Reading a nanobody interface with a DUF2087 protein

An arginine sits in a surface loop, separated from an aspartate by a single glycine. This loop and the neighbouring helices form our site on the target, a DUF2087 domain-containing protein from unclassified Chloroflexota. The binder is a nanobody. Every structure and outcome here reflects how a prediction model sees the interface, and none comes from an experiment.

Target sequence, possibly one domain of the protein: MARLAPTPEEAKTLRSYLVDGRLTTIPAHEKKRRIVLRFLLERVFTEDRDYPEKEVNQRLALFHPDVASLRRYLVDGGHADREGGTYRRRGFRPEAPPTGT

Starting nanobody: EVQLVESGGGLVQPGGSLRLSCAASGRTFSIGVMGWFRQAPGQEREFVALITRRLGRTDYSDSAKGRFTISRDNAKNTVYLQMNSLKPEDTGVYFCAALTVGDDYEIYWGQGTQVTVSS

Co-folded model of the target and the binder:
């Protein structure tokens, strides 16, 4: 699935939190944090498959040293599912699974 | 698209030194971070050190602090890892990594260079 282009406001947020491609801090404000986490999700989970935790850590380490917090935020924010030491991007396609029941 | 080529690995006695190099080619002007990871047999790949291009910030793992120094020659798009006071536990394959910046923020890996610390 193609990445969604950020709105101008979202792009401004990303620029303010990224220096040399690294996240300066994890945003405390939920709206800004969601923008940053979506950005990370799309660059770490580039394929629709399960990722071992060590692969996620390797990719996240280039963006921020606190990889454990980033993994926790990605799961708690509903961006990824974790099971048994593996991670999977939720909603790899733009539509969430239908709610038909 | 960035290609990374590591060199400088080898066999060295405990207490010795090695200097690793990683040369980047391709869209190198977009590189924001370069760094080193290592993987010992039977273990997960672990962070060692990184350096940023614009601000020159460095980060080191606990095991690297005080013994390893990362540096970057921006004109050559090359990073170096000076490894001093080497120990047998430093043995492993050392991988260069790069993070590009701008619109595509992508991660690239080299093929690795072997470092063996053994008497």
């Amino acid at each position: 699935m193609a990445r969604l282009a950020p709105t101008p406001e979202e792009a401004k947020t990303l620029r303010s939190y990224l220096v040399d491609g690294r996240l300066t801090t994890i945003p405390a404000h939920e709206k800004k944090r969601r923008i940053v986490l979506r950005f990370l999700l799309e660059r770490v989970f580039t394929e629709d498959r399960d990722y071992p935790e060590k692969e996620v850590n390797q990719r996240l380490a280039l963006f921020h040293p606190d990889v454990a917090s980033l993994r926790r935020y990605l799961v708690d924010g509903g961006h990824a599912d974790r099971e048994g030491g593996t991670y999977r991007r939720r909603g790899f396609r733009p539509e969430a699974p239908p709610t038909g029941t | 698209e960035v290609q990374l080529v590591e060199s400088g690995g080898g066999l060295v006695q405990p207490g010795g030194s090695l200097r690793l190099s990683c040369a980047a080619s391709g869209r190198t002007f977009s590189i924001g971070v370069m760094g080193w990871f290592r993987q010992a047999p039977g273990q997960e790949r672990e962070f060692v050190a990184l350096i940023t291009r614009r601000l020159g910030r460095t980060d080191y793992s606990d095991s690297a602090k005080g013994r390893f120094t990362i540096s970057r020659d921006n004109a050559k798009n090359t990073v170096y890892l000076q490894m001093n006071s080497l120990k047998p536990e430093d043995t492993g394959v050392y991988f260069c990594a790069a993070l590009t910046v701008g619109d595509d923020y992508e991660i690239y890996w080299g093929q690795g260079t072997q470092v063996t610390v053994s008497s």

Residues are numbered sequentially along each chain, with no antibody numbering scheme. All substitutions are in the binder, and each variant is made from the best design so far and compared with it.

1. What does D104E, a longer acid in CDR3, do? The modelled interface stays about the same. The binder's D104 only grazes target R3, and E104 finds no lasting partner, which suggests that this position contributes little. A new contact between framework E44 and target P52 brings no clear benefit, and the starting design stays.

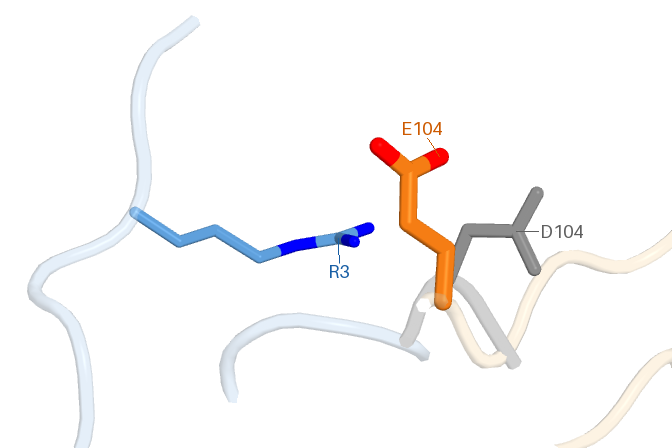
D104E is shown near target R3, with the old side chain in gray, the new one in orange and target residues in blue. Only one of the repeated predictions is pictured each time, with dashes for its possible hydrogen bonds; a bond that most other predictions lack is treated as absent in the text.

2. How does L50K/Y105D, which puts charges into CDR2 and CDR3, fare? The modelled interface deteriorates sharply. Before the change, binder L50 lies against target R22, while Y105 rests on the target's L18, G21, F39, R43 and F63. The variant cannot be placed reliably. A lysine beside an arginine could be repelled, and an aspartate cannot cover a largely hydrophobic patch as a ring does, but either or both could be responsible.

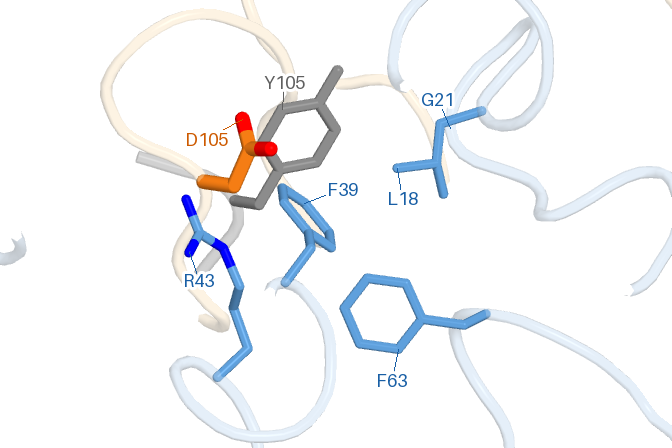
Y105D is shown with target L18, G21, F39, R43 and F63.

3. What happens with T52R in CDR2? The modelled interface deteriorates. The binder's small threonine sits against target D20 and hydrogen-bonds to it. Arginine might seem a natural partner for that aspartate, yet no dependable binding arrangement emerges. It may be too long for the space, and target R22 nearby carries the same charge.

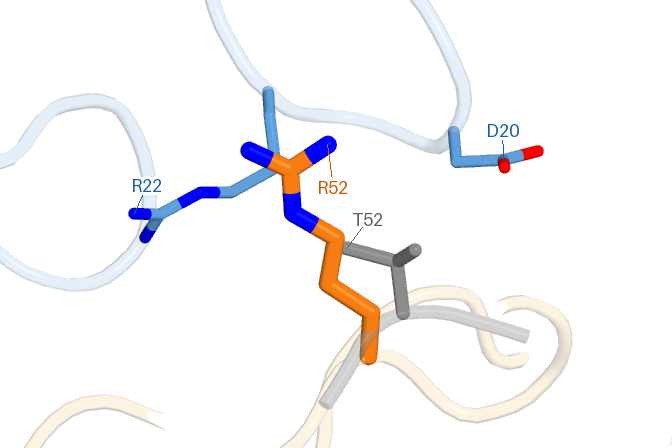
T52R is shown with target D20 and R22.

4. And if CDR2 and CDR3 change together, in D59K/L99M? This variant also makes the modelled interface deteriorate. Binder D59 normally forms a salt bridge with target R22, and L99 nestles against target G21, L62 and F63. The variant's position on the target is uncertain, so its contacts cannot be read. Reversing the charge is a plausible cause, though the methionine's share is unknown.

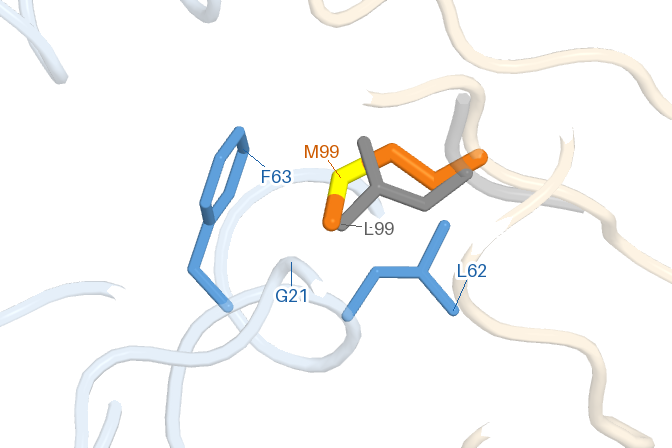
L99M is shown with target G21, L62 and F63.

5. What comes of D59E in CDR2? The modelled interface improves. Glutamate keeps the salt bridge with target R22 and also lies against target P65. Its extra methylene probably lets it pair with the arginine while reaching more of the surface. D59E is carried forward.

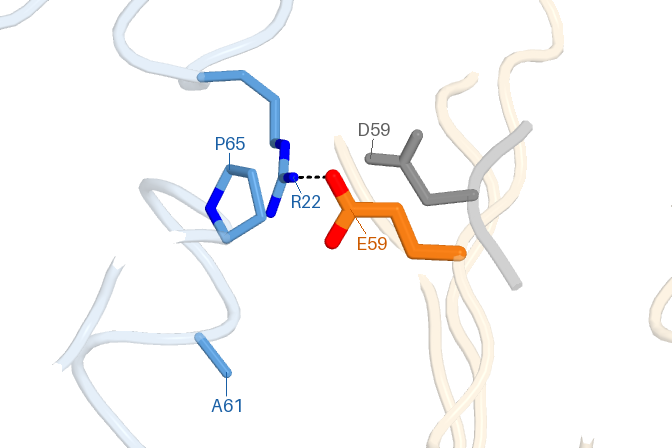
D59E is shown with target R22, A61 and P65.

6. How does R54I, which replaces a CDR2 charge with a branched hydrocarbon, turn out? Again the modelled interface improves. Both residues touch target D20 and hydrogen-bond to it through their backbone, so that bond does not need an arginine. Elsewhere, binder V33 gains contact with target G21 and binder Y105 with target F63, while binder V101 leaves D20. The loops may settle a little differently, but the contacts offer no clear explanation. R54I joins D59E in the best design so far.

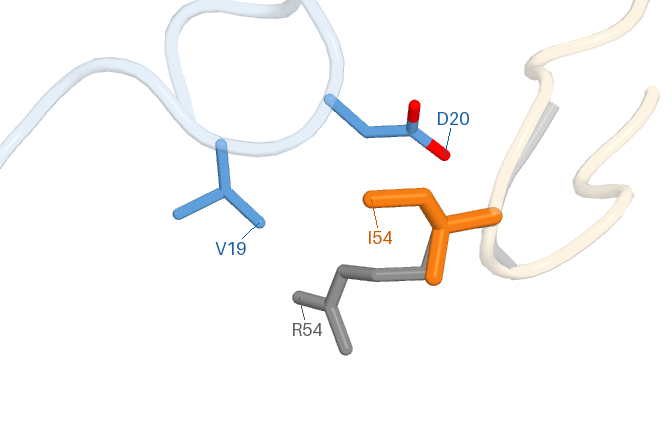
R54I is shown with target V19 and D20.

7. What is the effect of L50Y in CDR2? A large deterioration of the modelled interface follows. With leucine, the binder rests against target R22; with tyrosine, the model finds no convincing way to seat it. Aromatic rings often stack well on arginine, but this spot may be shaped for something more compact.

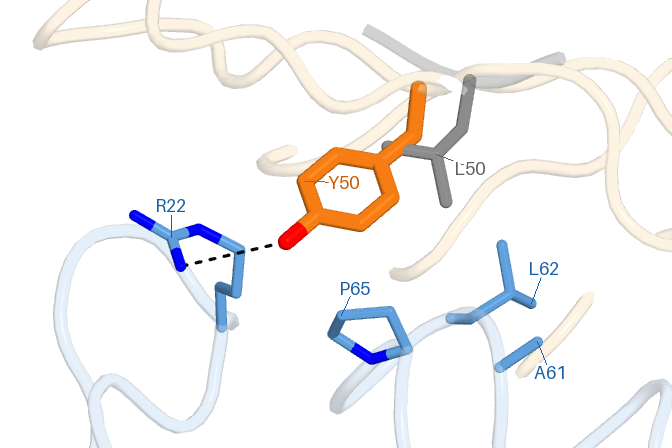
L50Y is shown with target R22, A61, L62 and P65.

8. Where does A98V/Y105W, which enlarges two CDR3 side chains, lead? Here the modelled interface improves. In the best design so far, binder Y105 touches target F39, R43 and F63. W105 keeps these and reaches L18 and G21, as the tyrosine did in the starting design. The broader ring plausibly spans the patch between helix and loop more fully. Neither alanine nor valine at binder position 98 has a steady target contact, but valine could help shape CDR3, so the credit cannot be assigned. Both substitutions are carried forward.

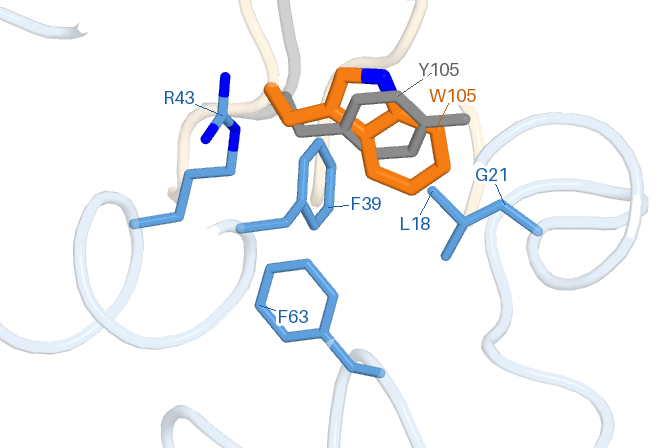
Y105W is shown with target L18, G21, F39, R43 and F63.

9. What does E59K do on its own? The modelled interface deteriorates severely. Lysine still touches target P65, but the salt bridge with target R22 is gone and a positive charge takes the acid's place. The binder's A97, W105 and W109 also lose contact with target L62, F63 and Q58, respectively. A new salt bridge from binder E106 to target R3 does not compensate. The acid at binder position 59 appears to help seat the whole nanobody.

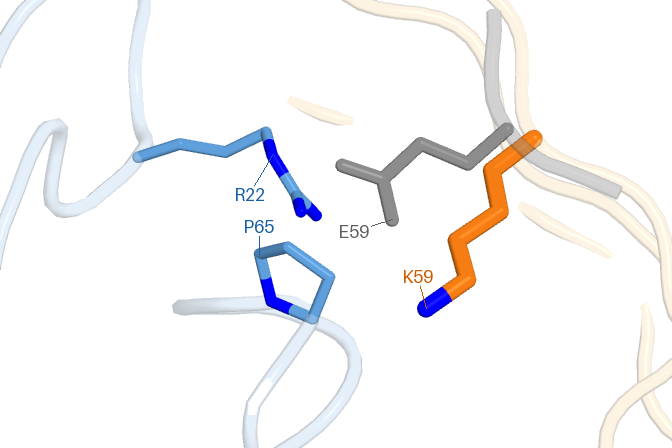
E59K is shown with target R22 and P65.

10. How about L50M, which exchanges one hydrophobic residue for another? The modelled interface deteriorates greatly. Methionine lies against target R22 just as leucine does, so the contacts do not account for the drop. Taken with the tyrosine result, it suggests that leucine's particular branched shape matters here.

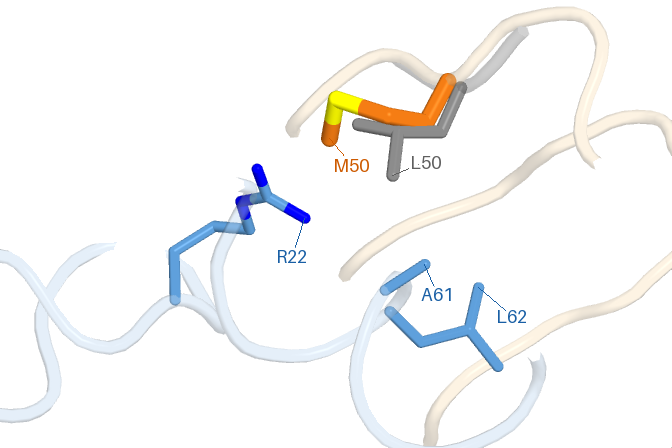
L50M is shown with target R22, A61 and L62.

11. What follows from E59P/I107V, in CDR2 and CDR3? The result is a steep deterioration of the modelled interface, with no trustworthy placement of the binder. Proline cannot make the glutamate's salt bridge with target R22, and it restricts the backbone. Valine is a carbon shorter than binder I107, which rests on target R59 and L62. Losing the acid may be enough, but the two effects are not separated.

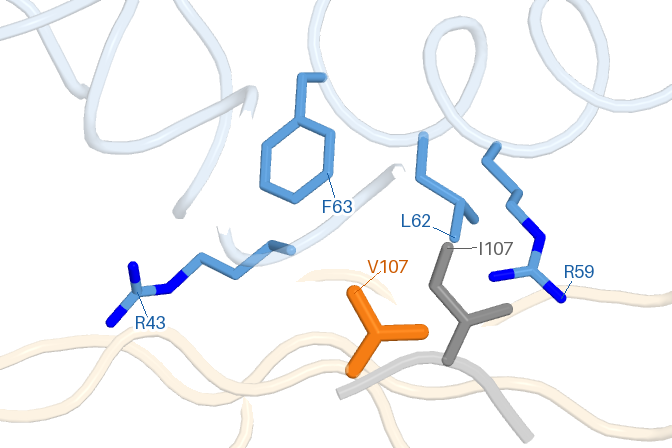
I107V is shown with target R43, R59, L62 and F63.

12. How does T52R behave now that the design carries D59E/R54I/A98V/Y105W? The modelled interface deteriorates, this time by a wide margin. The arginine gives up threonine's hydrogen bond to target D20 and bonds instead to the backbone of target G21 and L62, bringing its charge close to R22. Binder V33 and L50 lose contact with that arginine, and binder A97 with target L62. New contacts from binder F47 to target A61 and binder E106 to target R3 do not offset this. Crowding and repulsion around R22 would fit both attempts at this substitution.

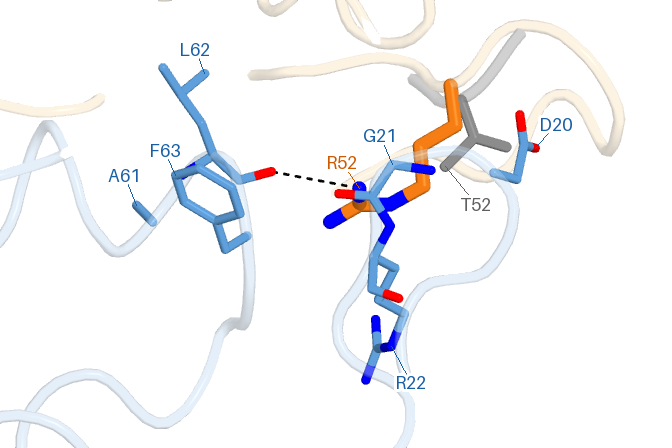
T52R is shown with target D20, G21, R22, A61, L62 and F63.

13. What does the CDR3 pair D103L/I107L bring? It brings a major deterioration of the modelled interface. Binder D103 has no regular partner, whereas L103 makes a backbone hydrogen bond to target R43. L107 keeps isoleucine's contacts with target R59 and L62 and adds F63. Meanwhile, binder E59 slips off target P65 and binder A97 off target L62. The new contacts may come at the cost of the overall fit, though neither substitution can be singled out.

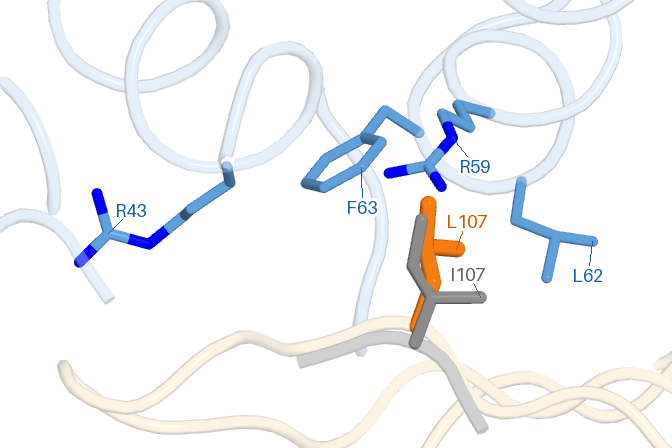
I107L is shown with target R43, R59, L62 and F63.

14. And D103V alone? The modelled interface is essentially unchanged, so the best design so far keeps its aspartate. Neither residue makes steady contact with the target. Losing this charge therefore seems harmless, which casts some suspicion on I107L in the previous variant, although leucine at binder position 103 may behave differently from valine.

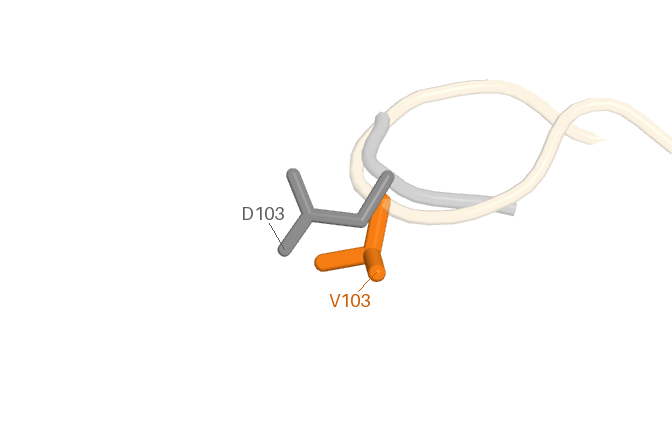
D103V is shown with no target residue close enough to be drawn.

15. What happens when W105Q puts a polar amide in this CDR3 position? The modelled interface deteriorates dramatically. Glutamine hydrogen-bonds to target R43 and the backbone of G21, and both it and binder D103 bond to target R3 through their own backbones. It still touches target R43 and F63, but leaves L18 and F39 uncovered. In CDR2, binder T52 and L55 lose their hydrogen bonds to target D20, and T52 parts from R22. Added polar bonds seem a poor replacement for a broad ring on this patch.

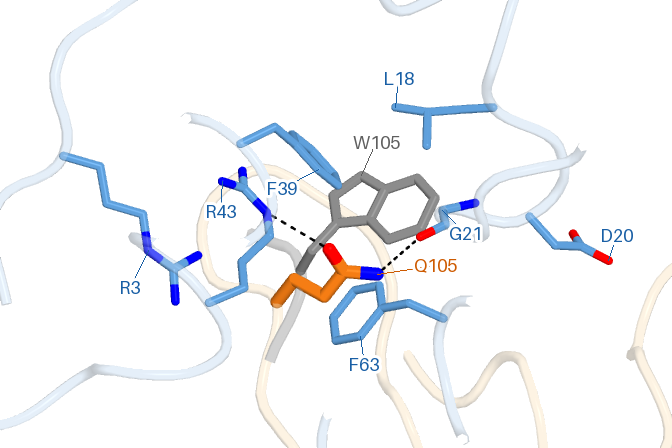
W105Q is shown with target R3, L18, D20, G21, F39, R43 and F63.

16. What does E59L, an uncharged substitution in CDR2, do? Once more the modelled interface deteriorates heavily. Leucine only brushes target R22 and P65, and the salt bridge disappears. Binder E106 again pairs with target R3, to no avail. Since a neutral residue also fares badly, the trouble with lysine is probably more than repulsion: the attraction to R22 itself seems to matter.

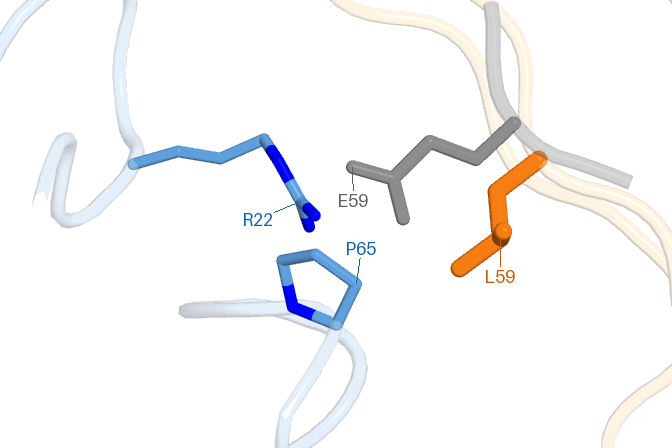
E59L is shown with target R22 and P65.

The best design overall carries R54I/D59E/A98V/Y105W. Its modelled interface is confidently predicted and greatly improved over the start.

Final nanobody: EVQLVESGGGLVQPGGSLRLSCAASGRTFSIGVMGWFRQAPGQEREFVALITRILGRTEYSDSAKGRFTISRDNAKNTVYLQMNSLKPEDTGVYFCAVLTVGDDWEIYWGQGTQVTVSS

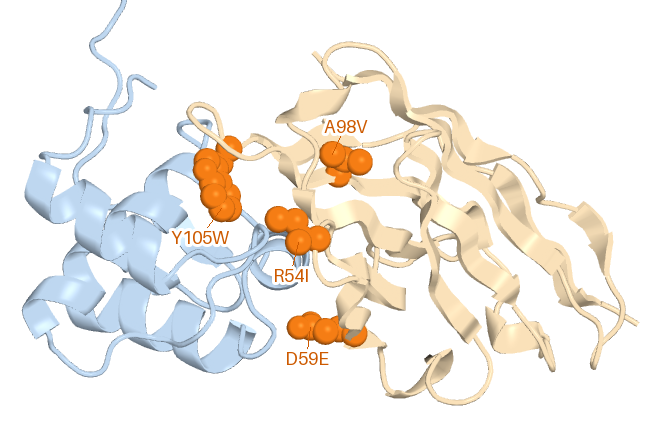
The final complex is shown with the target in pale blue, the binder in pale orange and the side chains that differ from the start as orange spheres.

What does this target want from a binder? At target R22, the predictions favor an acid at binder position 59, preferably glutamate, with leucine at 50. At target D20, they favor a small hydrogen-bonding threonine at binder position 52, supported by backbone bonds from positions 53 to 55, with isoleucine preferred to arginine at 54. Over target L18, G21, F39, R43 and F63, they favor a broad aromatic ring at binder position 105, here a tryptophan introduced together with V98.

The binder's L99 and I107 cover the helix around target L62, helped by A97 and framework F37, and are best kept, although they are changed only in paired substitutions. Binder positions 103 and 104 tolerate the single changes tried. The predictions argue against removing the acid facing R22, placing positive charge beside that arginine, replacing L50 even with methionine, or trading the aromatic ring for extra hydrogen bonds.